# Designing a helical binder for a kinase domain's mixed surface

This site posed a problem of mixed chemistry. Tyrosines and aliphatic side chains lay among serines, amides and charged groups, so a binder had to cover nonpolar surface without stranding polar atoms. The target was an aspartate/glutamate/uridylate kinase domain-containing protein from a Gammaproteobacteria bacterium. All structures and outcomes here were predictions, with no affinity measurements behind them.

Target sequence: MVVIKVGGSLQSTDYIKKWINAIKLNRDTSFLIIFGGGSYANSIRLEQKIKKYDDLKAHKLAIKGMAYFTQDILDEYNDFTVINSVRNLQKNYKSRKLLIWMPSHEEVCNFNLPNNWDVTSDSIALAISKSINSPLLVIKSVRFNCKKYLNNFFLKDNILDKYFSKNYKYSPQKISLVSRDKHYKLREICKDFFD

Starting 80-residue minibinder: MSEFGDELREDRRRFKNKMIKFLLERLKRKGKLSDDERRDFLRRAFKFSGSLSDDHLELLMELLRANGGEYGGDRGRRRH

Computed backbone of the complex, before any changes:
Amino acid sequence: MVVIKVGGSLQSTDYIKKWINAIKLNRDTSFLIIFGGGSYANSIRLEQKIKKYDDLKAHKLAIKGMAYFTQDILDEYNDFTVINSVRNLQKNYKSRKLLIWMPSHEEVCNFNLPNNWDVTSDSIALAISKSINSPLLVIKSVRFNCKKYLNNFFLKDNILDKYFSKNYKYSPQKISLVSRDKHYKLREICKDFFD
Amino acid sequence: MSEFGDELREDRRRFKNKMIKFLLERLKRKGKLSDDERRDFLRRAFKFSGSLSDDHLELLMELLRANGGEYGGDRGRRRH
Repeated sequence: MVVIKVGGSLQSTDYIKKWINAIKLNRDTSFLIIFGGGSYANSIRLEQKIKKYDDLKAHKLAIKGMAYFTQDILDEYNDFTVINSVRNLQKNYKSRKLLIWMPSHEEVCNFNLPNNWDVTSDSIALAISKSINSPLLVIKSVRFNCKKYLNNFFLKDNILDKYFSKNYKYSPQKISLVSRDKHYKLREICKDFFD
Repeated sequence: MSEFGDELREDRRRFKNKMIKFLLERLKRKGKLSDDERRDFLRRAFKFSGSLSDDHLELLMELLRANGGEYGGDRGRRRH
């Protein structure tokens, strides 16, 4: 199984469709897909700065934002099995190939992550991929020169959230970044995770 | 479940409407907003209006006509 984190910056782009098509065509691999908060999370950041509410409230709202964006995808694509917990994933969804995680604050709490903006969908995906011991692929809109795996690769602070940047080196699973326009590399990336 | 999905869809609709109103109210406030900040507010409002009603379109058009004035508010750092 490969965990795929689809960045919220892909919202309303053709790249969402292109990546979903590439995922569906890769029949040899099971996928668990995690979406970012998109415009929902961006709007919450702005609202917080104006209304001055605390980071715990913002964190809870941002997780709701991730759920709303996930529902936007489910409204358009019906090929996925929706899960709300990654616990016992292999026992409960062993034969399922295409899974989407529906975020909730309750489930995120189980990972004991900071309740602030150091943690976004990137760090939640890191925690999920670690918990199920599966490779993680992070799809980003920025262009970068990433060879194969992040575990030996320098990251700039503004590509991923702060918690991810501090913790990815200590994660046991393989981690790769890919630019949003490189959906055609998915089969190669998956092969490299398991060779 | 389908019932959980229906509840989430309704909650999302309420969130979108609330956030569109918040963004449009912020755009109407007096103060100096950069063109990039105004463009960002309009993009966010437009994304949330996905299936534009005539009422939402008229509200956006009214805000565009009113943008000839200055907007009040914070003079903090530029944001995304």

Initially, the binder's first helix ran from the target's Gln71 and Asp75, across Tyr68 and Tyr40, to Ile50. Its second helix met the target's Tyr40, Asn42, Ser43 and Leu46.

## The second helix and the tail

Once K47D, G72E and H80F were made, the predicted interaction was strengthened, and this candidate became the running best. The binder's Lys47 had only grazed the target's Ser39, and neither Asp47 nor Glu72 found a steady partner. At the tail's tip, Phe80 reached the target's Val142, where histidine had held nothing. The pose shifted too, bringing the binder's Leu57 and Glu58 against Ser39, so no single substitution could be credited.

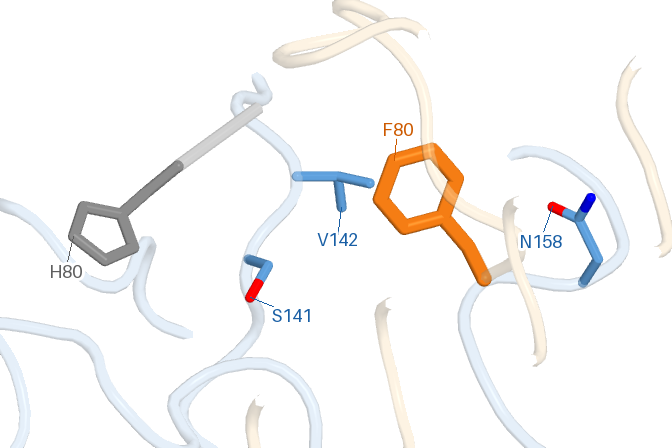
H80F near the target's Ser141, Val142 and Asn158, with the old binder laid onto the new pose, the old side chain gray, the new one orange and target residues blue. These views use one predicted model apiece and draw its polar contacts as dashes; the discussion ignores those that don't recur across predictions.

## The aromatic residues of the first helix

The affinity of the F15V, F22Q and D55F variant was estimated to be far below that of the running best. The binder's Phe15 had rested against the target's Tyr40, Ile44 and Tyr68, and Phe22 against Glu47, Ile50 and Lys51, while Asp55 had only brushed Ser12. The variant could not be placed reliably. Losing both rings was a plausible cause, though the substitutions were not separated.

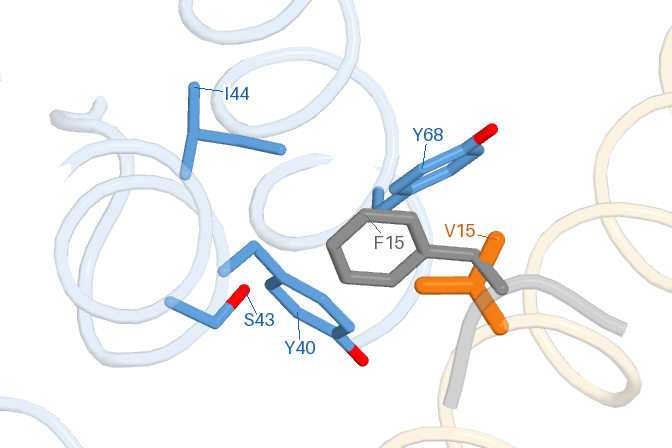
F15V beside the target's Tyr40, Ser43, Ile44 and Tyr68.

F22H, applied alone, yielded a much looser binder in the prediction. Histidine hydrogen-bonded to the target's Glu47 but gave up phenylalanine's packing there and against Ile50 and Lys51. The pose moved, and the binder's Arg26 also left Ile50. This patch apparently favored a nonpolar ring, which can cover the carbon stems of charged residues.

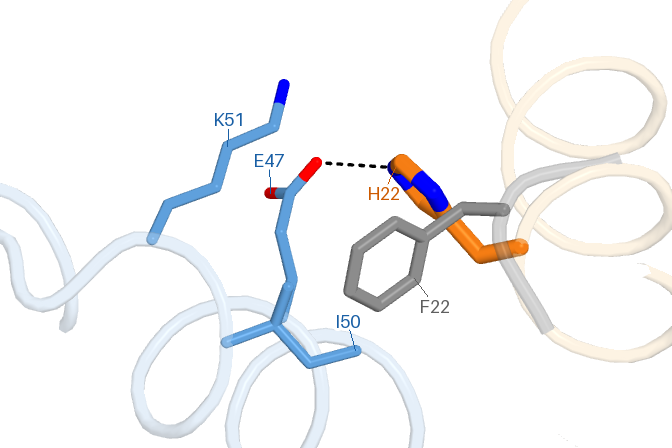
F22H beside the target's Glu47, Ile50 and Lys51.

## The serine-rich edge and the tail

The R44I substitution seemed to help predicted binding, and it was carried forward. The binder's Arg44 had by then no steady partner, whereas isoleucine settled against the target's Ser43. In the shifted pose, the binder's Phe41 regained Leu46, Asp47 met Gln11 and hydrogen-bonded to Ser12, and Asp54 left the like-charged Asp72. A compact nonpolar side chain probably let the second helix seat better.

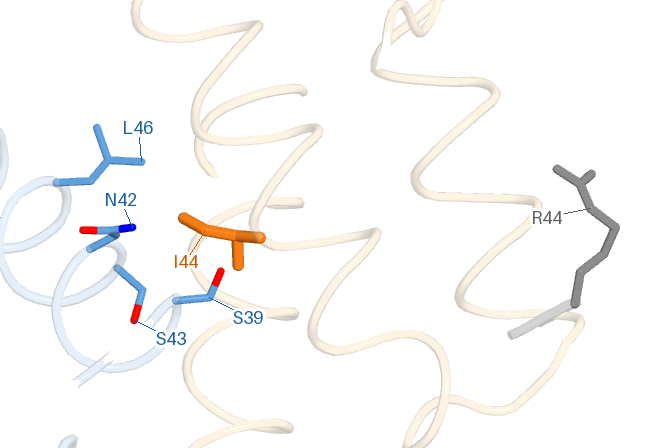
R44I among the target's Ser39, Asn42, Ser43 and Leu46, with the old binder laid onto the new pose.

With F80L made, the modelled interaction was preserved as in the running best. The binder's Phe80 had moved onto the target's Ala41, Trp117 and Thr120, and leucine kept none of these contacts. The tail's changing partners suggested that it was no real anchor.

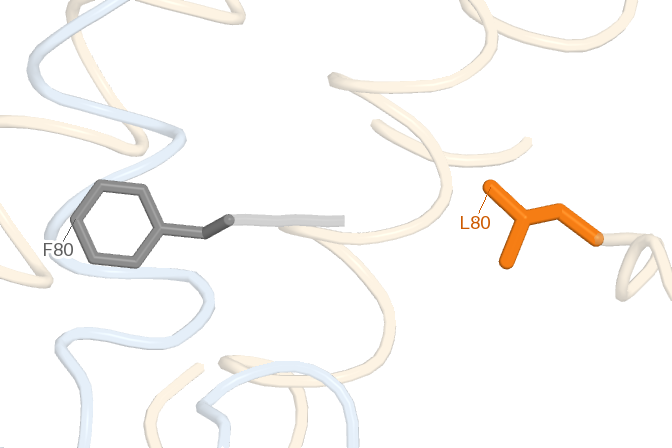
F80L, with the old binder laid onto the new pose and no target residue close enough to draw.

## The start of the first helix

The L8T candidate's affinity was estimated to be close to that of the running best. The binder's Leu8 had touched the target's Ala67, Tyr68, Gln71 and Met102, and the smaller threonine kept only Gln71. The binder's Asp11 lost its polar bonds, but Arg12 gained a hydrogen bond to Gln71, perhaps compensating.

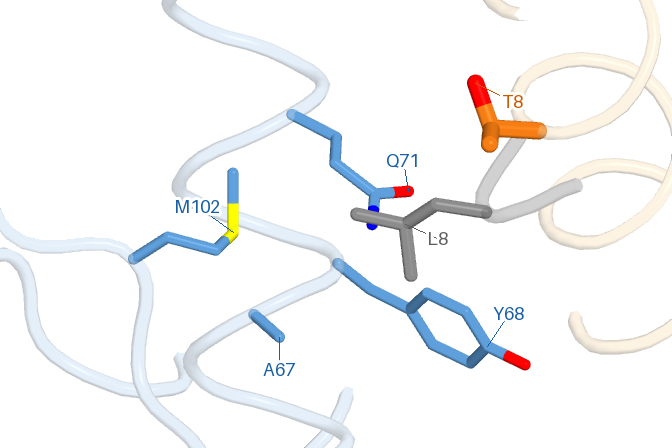
L8T beside the target's Ala67, Tyr68, Gln71 and Met102.

L8R yielded a binder predicted to match the running best. Arginine retained leucine's contacts with the target's Tyr68, Gln71 and Met102 and added a hydrogen bond to Gln71, although the binder's Asp11 lost its salt bridge. The position evidently tolerated varied size and polarity.

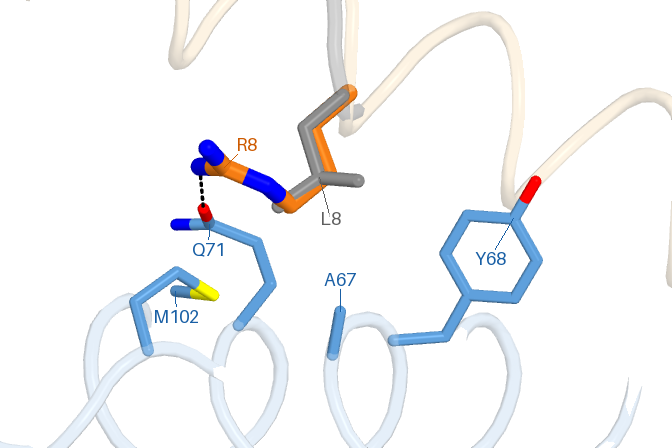
L8R beside the target's Ala67, Tyr68, Gln71 and Met102.

The F4L substitution seemed to do nothing to computed binding. Neither side chain at this binder position engaged the target steadily.

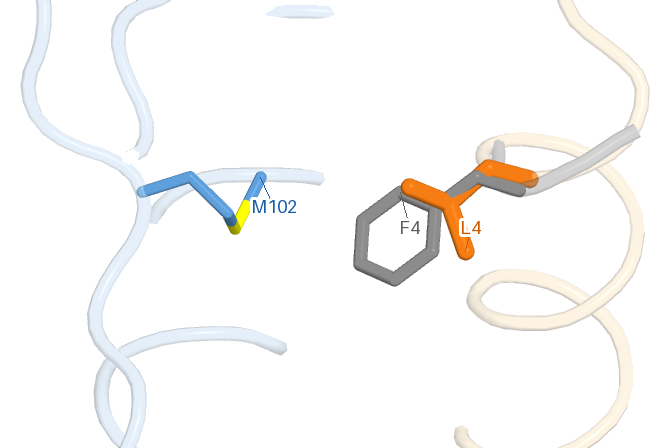
F4L near the target's Met102.

Once F4L, D11A and R78K were made together, the predicted interaction was essentially unchanged. Alanine still touched the target's Tyr68 but lacked Asp11's hydrogen bond to it and salt bridge to Lys64. The binder's Leu4 and Lys78 held nothing, and Arg78 had merely skimmed the target's Arg45. Asp11's bonds therefore looked dispensable, perhaps because water competed for them.

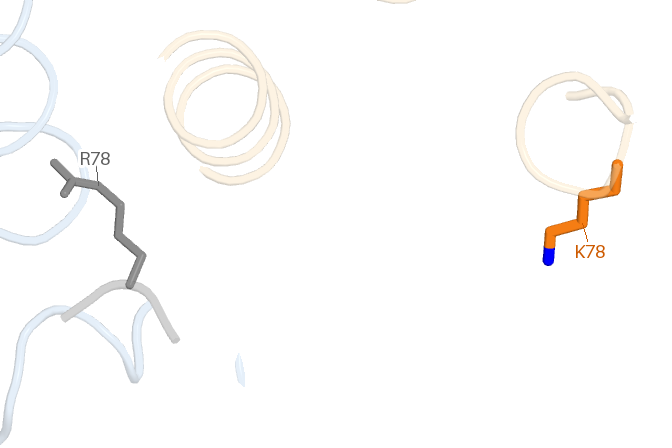
R78K, with the old binder laid onto the new pose and no target residue within drawing range.

## The middle of the interface

Affinity for the I44Q variant was estimated to be lower than for the running best. Glutamine kept isoleucine's contact with the target's Ser43 and added Asn42, but the pose shifted and the binder's Asp47 lost its hydrogen bonds to Ser12 and Ser39. Like the earlier arginine, a flexible polar side chain seemed to seat this helix less well.

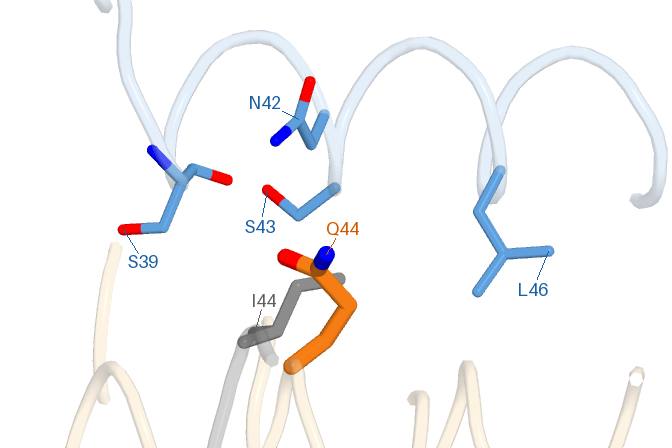
I44Q among the target's Ser39, Asn42, Ser43 and Leu46.

F15I gave a looser binder in the model. Where the binder's phenylalanine had spanned the target's Tyr40, Ile44 and Tyr68, isoleucine reached only Tyr68. The binder's Met19 also left Glu47, while Lys18 paired with that glutamate but approached the like-charged Lys51. Hydrophobicity alone appeared insufficient without the ring's breadth.

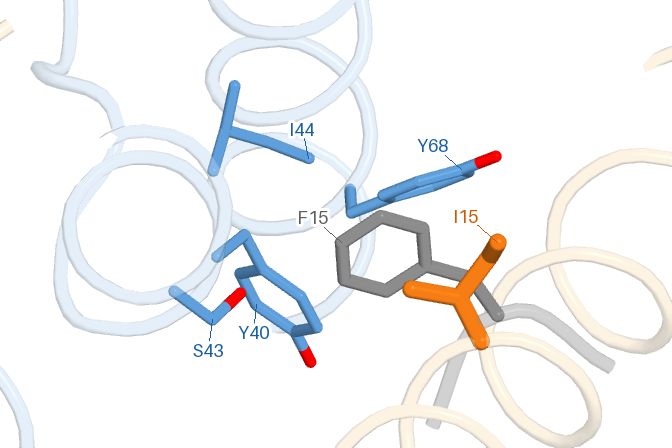
F15I beside the target's Tyr40, Ser43, Ile44 and Tyr68.

The L23M substitution appeared to improve predicted binding and joined the running best. The binder's Leu23 had only grazed the target's Leu46, and methionine made no steady contact, so the contacts did not explain the gain.

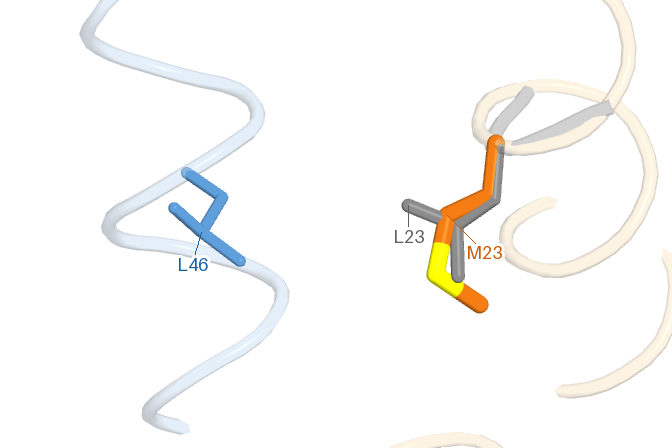
L23M near the target's Leu46.

## The second helix and the target's loop

Once F48L was made, the computed interaction was undermined. Leucine touched the target's Ser39 and Tyr40, as phenylalanine had, but the pose moved. The binder's Arg43 lost its hydrogen bonds to the backbone of Ser9 and Gln11, and its Ile44 left Ser39. The larger ring may have held the helix in position for those contacts.

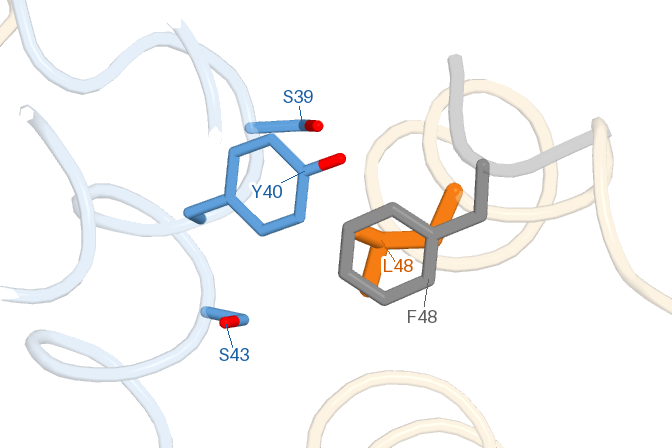
F48L beside the target's Ser39, Tyr40 and Ser43.

The F41H, F46V and D47T candidate's affinity was estimated to fall below that of the running best. The binder's His41 retained the target's Leu46, but Val46 lost phenylalanine's contact with Ser12. Thr47 still touched Ser39, without aspartate's hydrogen bonds to Ser12 and Ser39. The pose shifted, and the binder's Arg43 again released the backbone. A weaker hold on the loop was a likely cause, though no substitution was isolated.

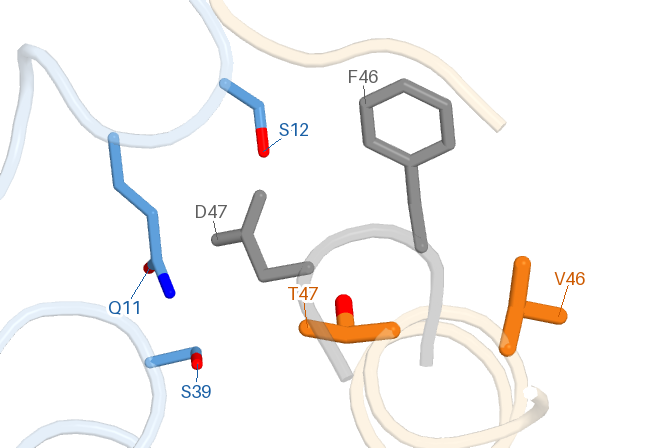
D47T and F46V beside the target's Gln11, Ser12 and Ser39.

F15T, R43T and I44H together yielded a far looser predicted binder, with no trustworthy placement on the target. They removed the binder's ring between Tyr40 and Tyr68, the arginine bonded to the target's backbone, and the isoleucine against Ser39, Asn42 and Ser43. Earlier losses at binder positions 15 and 44 fitted this result, but each substitution's share remained unknown.

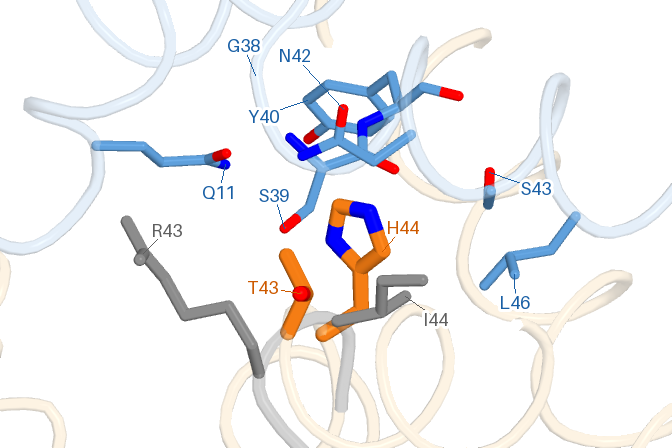
I44H and R43T near the target's Gln11, Ser39, Asn42 and Ser43, with the variant laid onto the earlier design's pose.

## The tail and the backbone contacts

The R78Q substitution seemed to leave predicted binding unchanged. Arginine at this tail position had no steady partner, and glutamine only brushed the target's Asn158.

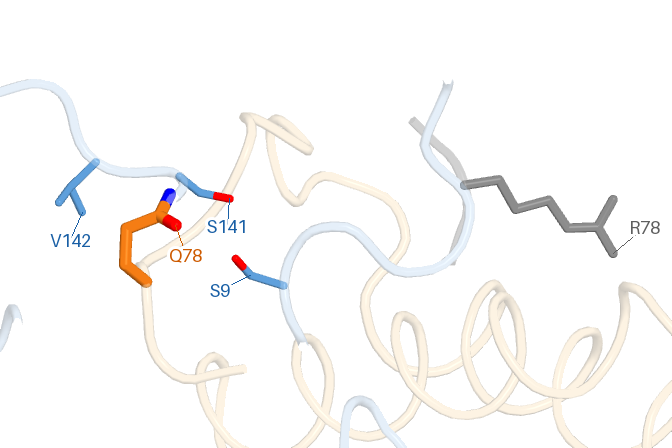
R78Q near the target's Ser9, Ser141 and Val142, with the old binder laid onto the new pose.

With R43K, G73I and R78Q made, the modelled interaction stayed level with the running best. The binder's Lys43 kept arginine's hydrogen bond to the backbone of the target's Gln11 but lost the one to Ser9. Binder positions 73 and 78 held nothing before or after. Either long, positively charged donor appeared adequate at position 43.

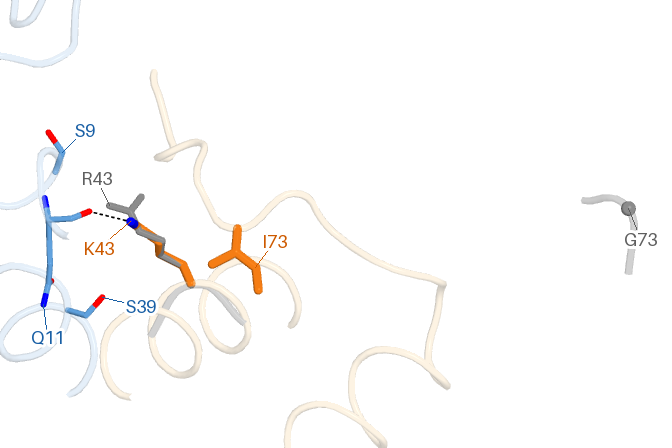
R43K and G73I, with the target's Ser9, Gln11 and Ser39.

## What the target wanted

The best design carried L23M, R44I, K47D, G72E and H80F. It was predicted to bind far better than the starting design, with a confidently modelled interface.

Final sequence: MSEFGDELREDRRRFKNKMIKFMLERLKRKGKLSDDERRDFLRIAFDFSGSLSDDHLELLMELLRANGGEYEGDRGRRRF

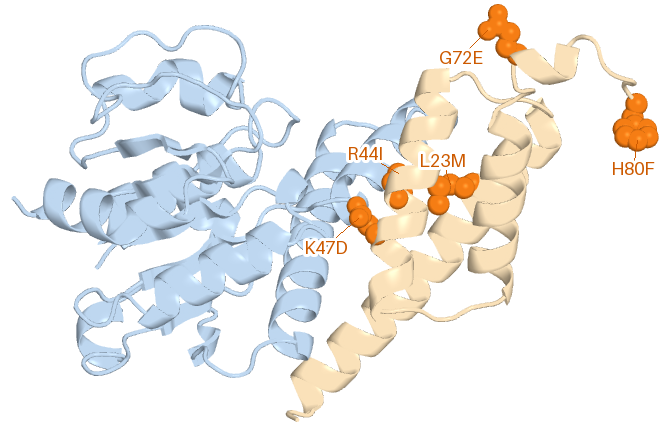
The final complex, with the target pale blue, the binder pale orange and side chains that differ from the start as orange spheres.

The predictions favored phenylalanine at binder position 15 between the target's Tyr40 and Tyr68, at 22 against Glu47, Ile50 and Lys51, and at 48 against Ser39 and Tyr40. They also favored compact, nonpolar isoleucine at binder position 44 and, for unexplained reasons, methionine at 23.

Around the target's loop, the favored arrangement had a basic donor at binder position 43 and Asp47 accepting hydrogen bonds from serines, though neither was tested alone. The binder's Arg9 and Arg12 formed salt bridges to the target's acidic patch at Asp72 and Asp75 but were never varied. Binder positions 4, 8 and 11 and the tail tolerated the later substitutions tried there.

The predictions argued against shrinking the rings at binder positions 15 and 48, putting polar side chains at 22 or 44, and trading broad nonpolar contact for a new hydrogen bond.